Researcher: The surface this nanobody covers is a group of strands and loops, with exposed aromatic rings and an acidic stretch. It belongs to an archaeal YopX protein domain-containing protein.

Target: MNKLKFRAHIKHLDLTWYVDRINFDTQEVVFIYQTYFTQGGEYIFKFGEVEIMQFIGLKDKDDIEIYEGDIIRTQIKIDGNDTFEIKYEESVGMFIGKPHKRDGEAFMFSMMKAGLPRPKNIQIEIIGDIYSQD

Starting nanobody: QVQLVEYGGGSVQAGGYLRLSCVASGSSIFRRALGWYRQAPGKERELVASINSYGIADYADSVKGRFTISRDNAKNTVYLQMNSLKPEDTAVYYCAAAKEEDLDFDYWGQGTQVTVSS

Modeller: The structures and binding effects are all predictions, and experiments might disagree. Numbering runs sequentially along each chain, with no antibody scheme, and every edit is to the binder.

Researcher: The first step changes phenylalanine 30 to threonine and arginine 31 to lysine, in CDR1. What happens?

Modeller: Phe30 lies across target residues Ile126 to Asp129 and Ser132. Arg31 touches target Arg7 and Ile64, salt-bridges Asp70 and hydrogen-bonds to the Glu65 backbone. The predicted loss is large. Thr30 reaches only Ile127, while Lys31 pairs with Asp70 and Asp129 but loses the backbone bond. Either could be responsible.

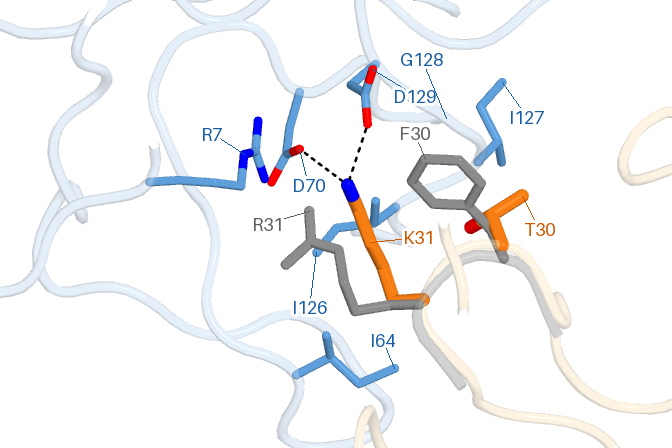
Arginine 31 to lysine and phenylalanine 30 to threonine, old side chains gray and new orange, with target residues including Asp70 and Ile127 in blue. Each close-up shows one of several predicted models, with close polar atoms joined by dashes; the description keeps to bonds found in a majority of the models.

Researcher: What about tyrosine 54 to tryptophan in CDR2, with leucine 103 to tyrosine in CDR3?

Modeller: Tyr54 rests on target Leu15, Thr16 and Trp17, and Leu103 on target Tyr36. The prediction is about level, so neither edit stays. Trp54 leaves Trp17 for target Asp14, Tyr131 and Ser132, and Tyr103 adds target Thr35. Gains and losses may cancel.

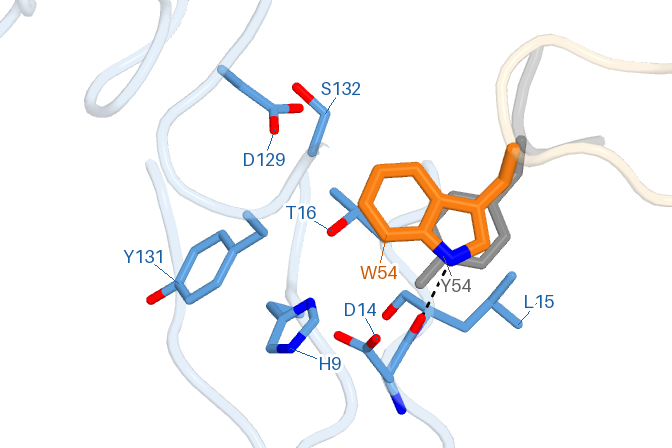
Tyrosine 54 to tryptophan, near target Asp14, Thr16 and Tyr131.

Researcher: And leucine 103 to tryptophan alone?

Modeller: Replacing that leucine beside target Tyr36 makes little predicted difference, and the start remains the current lead. Trp103 spreads over target Gln34 to Tyr36 and bonds to the Gln34 backbone. The contacts don't explain why this brings no gain.

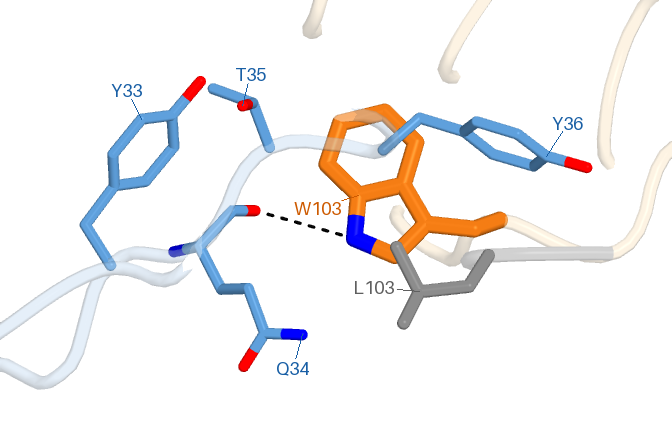
Leucine 103 to tryptophan, beside target Gln34, Thr35 and Tyr36.

Researcher: In CDR1, isoleucine 29 to leucine and alanine 33 to isoleucine?

Modeller: Neither old residue consistently touches the target. The pair comes out ahead in the prediction and becomes the current lead. Ile33 now meets target Tyr36, Leu29 stays off the interface, and binder Lys99 gains a salt bridge to target Asp63. Filling space beside the aromatic ring may help, though neither edit is isolated.

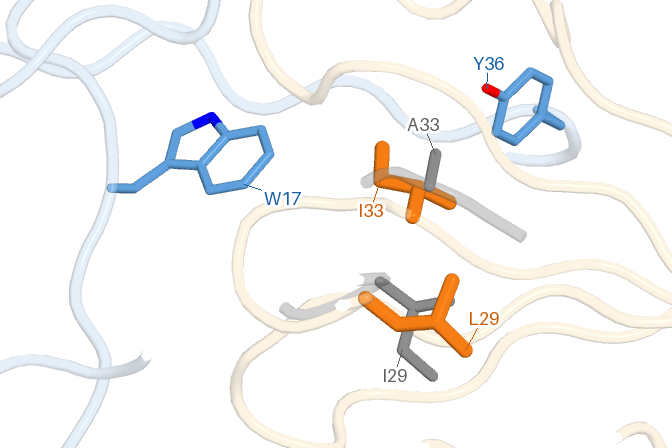
Alanine 33 to isoleucine and isoleucine 29 to leucine, with target Trp17 and Tyr36.

Researcher: Next come phenylalanine 30 to tyrosine, arginine 31 to serine, serine 50 to arginine and tyrosine 54 to leucine.

Modeller: Phe30 and Arg31 sit as before, Ser50 in CDR2 touches target Tyr36, and Tyr54 now hydrogen-bonds to target Thr16 and Asp129. This variant is far less likely to bind, by the model. It cannot be placed reliably, so its contacts are unknown, but serine cannot replace arginine's salt bridge.

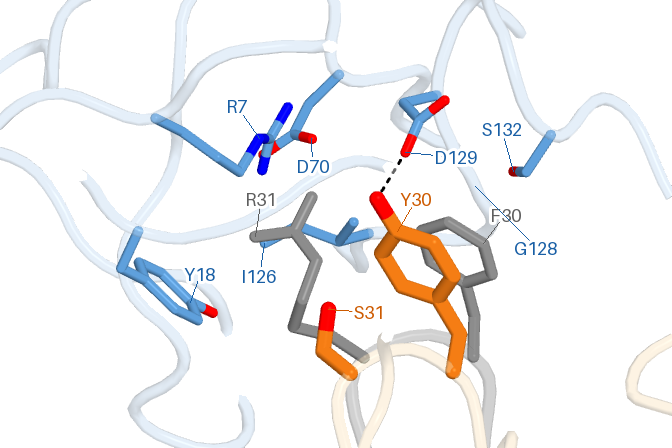
Phenylalanine 30 to tyrosine and arginine 31 to serine, near target Asp70 and Asp129.

Researcher: How about serine 27 to tryptophan, arginine 32 to valine, tyrosine 54 to isoleucine and leucine 103 to valine?

Modeller: In CDR1, Ser27 hydrogen-bonds to target Lys61 and Asp62, and Arg32 grazes Asp62 and Ile64. Tyr54 holds target Thr16 and Asp129, and Leu103 target Tyr36. The variant scores far below the current lead. Trp27 and Ile54 only lean on target Asp62 and Trp17 respectively, Val32 has no lasting partner, and Val103 keeps just a backbone bond. Lost hydrogen bonds probably contribute.

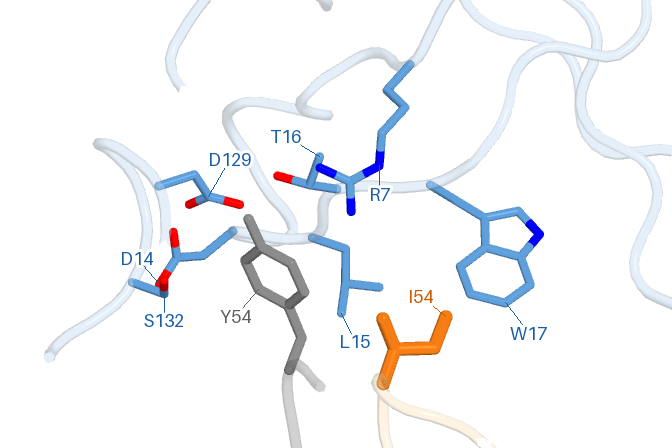
Tyrosine 54 to isoleucine, with target Thr16, Trp17 and Asp129.

Researcher: Arginine 31 to valine, with asparagine 52 to tyrosine?

Modeller: Arg31 pairs with target Asp70, and Asn52 in CDR2 hydrogen-bonds to target Tyr33. The design is predicted to bind much worse, and no dependable arrangement emerges. Lost charge or added bulk could be the cause.

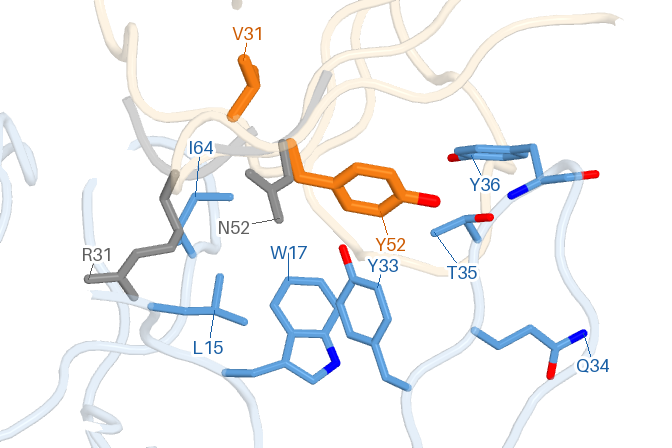
Arginine 31 to valine and asparagine 52 to tyrosine, overlaid on the earlier pose near target Tyr33 and Ile64.

Researcher: In CDR3, alanine 98 to valine and lysine 99 to serine?

Modeller: Ala98 brushes target Tyr36, while Lys99 salt-bridges target Asp63 and lies against Ile64. This step comes out behind in the prediction. Val98 still only brushes Tyr36, Ser99 loses contact, and binder Ile33 and Leu103 stop packing against Tyr36. Both the missing charge and the looser fit may matter.

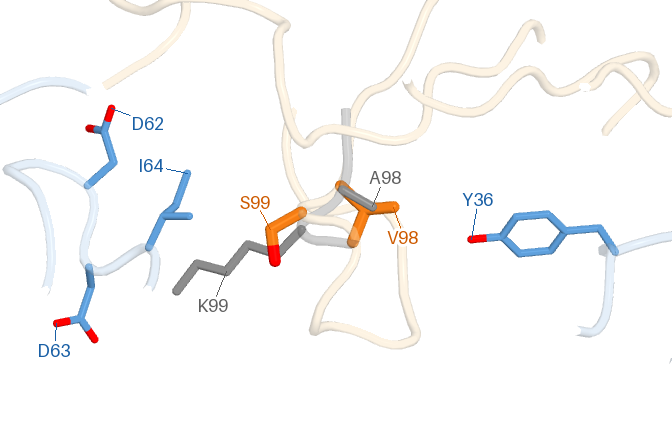
Lysine 99 to serine and alanine 98 to valine, with target Tyr36 and Asp63.

Researcher: What of arginine 31 to leucine and phenylalanine 105 to proline?

Modeller: Arg31 has its bridge to target Asp70, and Phe105 in CDR3 touches target Tyr36. A large predicted loss follows, with the placement uncertain. Leucine's lack of charge may be to blame, or proline may distort the loop.

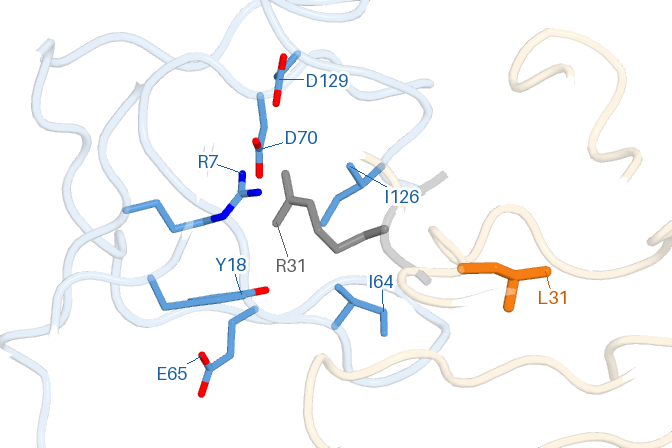
Arginine 31 to leucine, overlaid on the earlier pose near target Glu65 and Asp70.

Researcher: Isoleucine 33 to valine and isoleucine 56 to valine?

Modeller: Ile33 contacts target Tyr36, and Ile56 in CDR2 skims target Leu15 and Tyr33. The prediction hardly moves, so the current lead stays. Val33 still reaches Tyr36 and Val56 rests on Tyr33, suggesting that slightly smaller hydrophobic groups suffice.

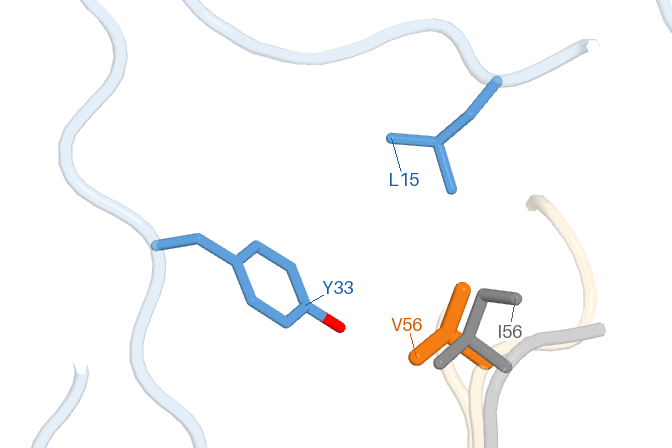
Isoleucine 56 to valine, beside target Leu15 and Tyr33.

Researcher: Then arginine 31 to proline, isoleucine 33 to serine, isoleucine 56 to methionine and aspartate 58 to phenylalanine?

Modeller: The first three sit as described, and Asp58 in CDR2 hydrogen-bonds to target Thr35 and Thr38. By the model, binding is far less likely. There is no trustworthy pose, but the new side chains cannot supply the old salt bridge or those hydrogen bonds, which plausibly contributes.

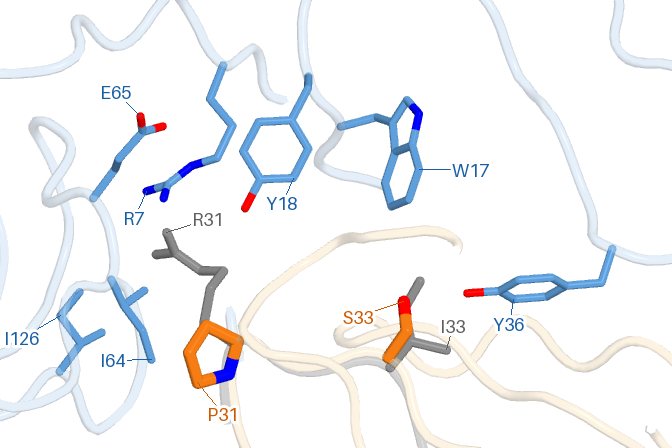
Arginine 31 to proline and isoleucine 33 to serine, with target Tyr36 and Glu65.

Researcher: And glutamate 101 to glutamine?

Modeller: Glu101 in CDR3 touches target Tyr18, near the similarly charged target Glu65. The result is roughly a predicted tie, and the edit is dropped. Gln101 touches Glu65 and bonds to the target's Asp63 backbone, but binder Arg31 loses its backbone partner, perhaps offsetting the eased repulsion.

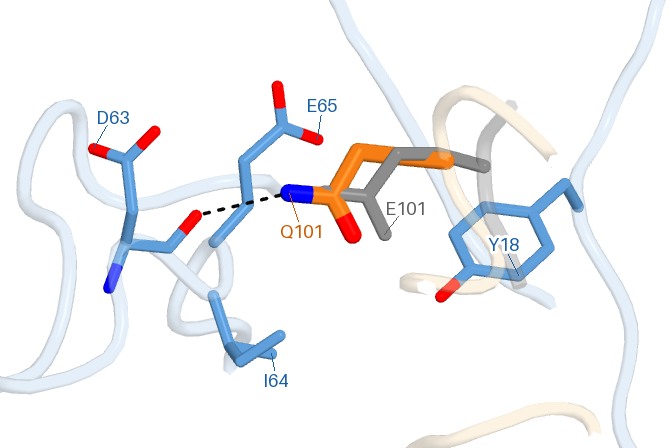
Glutamate 101 to glutamine, near target Tyr18, Asp63 and Glu65.

Researcher: What about arginine 32 to tyrosine, leucine 34 to serine, aspartate 102 to glycine and leucine 103 to tryptophan?

Modeller: Arg32 grazes target Asp62 and Ile64, Leu34 and Asp102 lack regular target contacts, and Leu103 meets target Tyr36. This is a predicted gain, and all four edits carry forward. Tyr32 settles against Ile64 and Trp103 covers target Gln34 to Tyr36, while Ser34 and Gly102 stay clear. Broader aromatic packing may help, but Trp103 alone was neutral earlier, so it cannot simply take the credit.

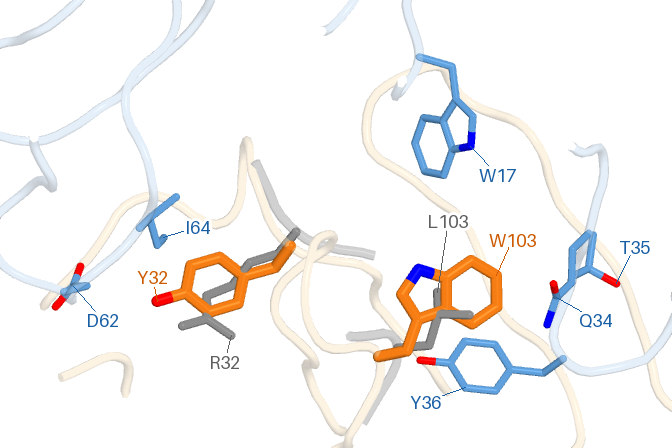
Leucine 103 to tryptophan and arginine 32 to tyrosine, with target Tyr36 and Ile64.

Researcher: Serine 27 to arginine?

Modeller: Ser27 hydrogen-bonds to target Lys61 and Asp62. The variant is predicted to bind better and becomes the current lead. Arg27 salt-bridges target Asp60 and Asp62, touches Glu125 and bonds to the Ile126 backbone. A long, positive side chain appears to suit this acidic patch.

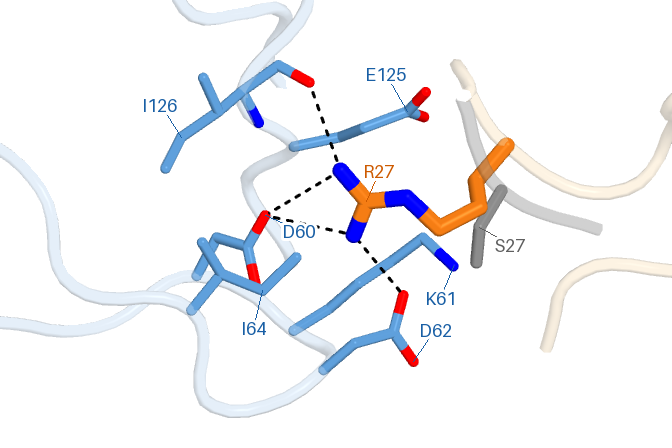
Serine 27 to arginine, among target Asp60, Asp62 and Glu125.

Researcher: And phenylalanine 30 to isoleucine, tyrosine 32 to glutamate, serine 50 to threonine and tyrosine 59 to phenylalanine?

Modeller: Phe30 covers the target's Ile126 to Asp129 strand, Tyr32 meets target Ile64, Ser50 target Tyr36, and Tyr59 in CDR2 just reaches target Phe37. The variant falls far behind in the prediction, with no reliable placement. Losing the Phe30 ring, or putting glutamate beside an acidic loop, might explain it.

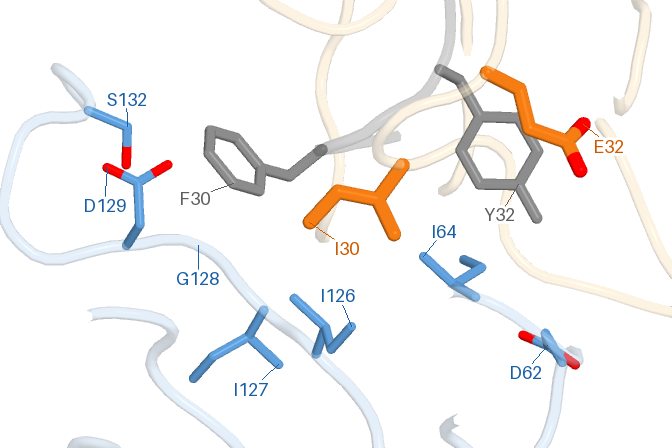
Phenylalanine 30 to isoleucine and tyrosine 32 to glutamate, near target Asp62, Ile64 and Ile127.

Researcher: Which design is best overall?

Modeller: The one carrying Arg27, Leu29, Tyr32, Ile33, Ser34, Gly102 and Trp103, which is predicted to bind far better than the start.

Final nanobody: QVQLVEYGGGSVQAGGYLRLSCVASGRSLFRYISGWYRQAPGKERELVASINSYGIADYADSVKGRFTISRDNAKNTVYLQMNSLKPEDTAVYYCAAAKEEGWDFDYWGQGTQVTVSS

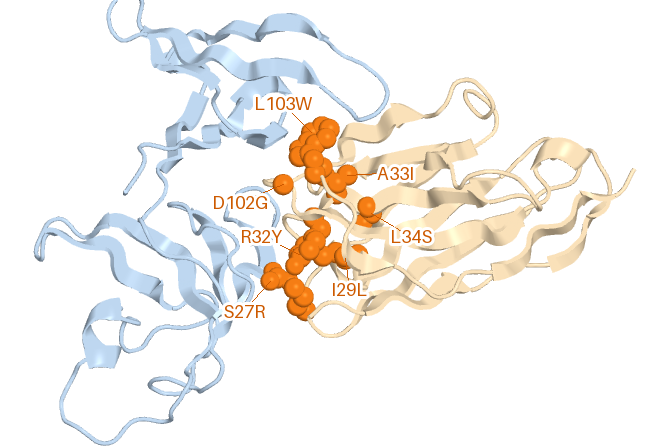
The final complex, target pale blue and binder pale orange, with side chains that differ from the start as orange spheres.

Researcher: So what does this target want from a binder?

Modeller: The predictions favor long, positive side chains facing its acidic residues, at binder Arg27, Arg31 and Lys99. They also favor hydrophobic packing around target Tyr36, from binder Ile33, Trp103 and Phe105, with valine apparently tolerated at 33. Binder Phe30 lays a ring across a strand, Tyr32 covers target Ile64, and binder Tyr54 and Asp58 supply hydrogen bonds.

Avoid replacing binder Phe30 or Arg31: every variant doing so shows a large predicted loss, though always with more than one edit. Be wary, too, of trading hydrogen-bonding side chains for greasy ones, and don't assume that extra contacts alone bring a predicted gain.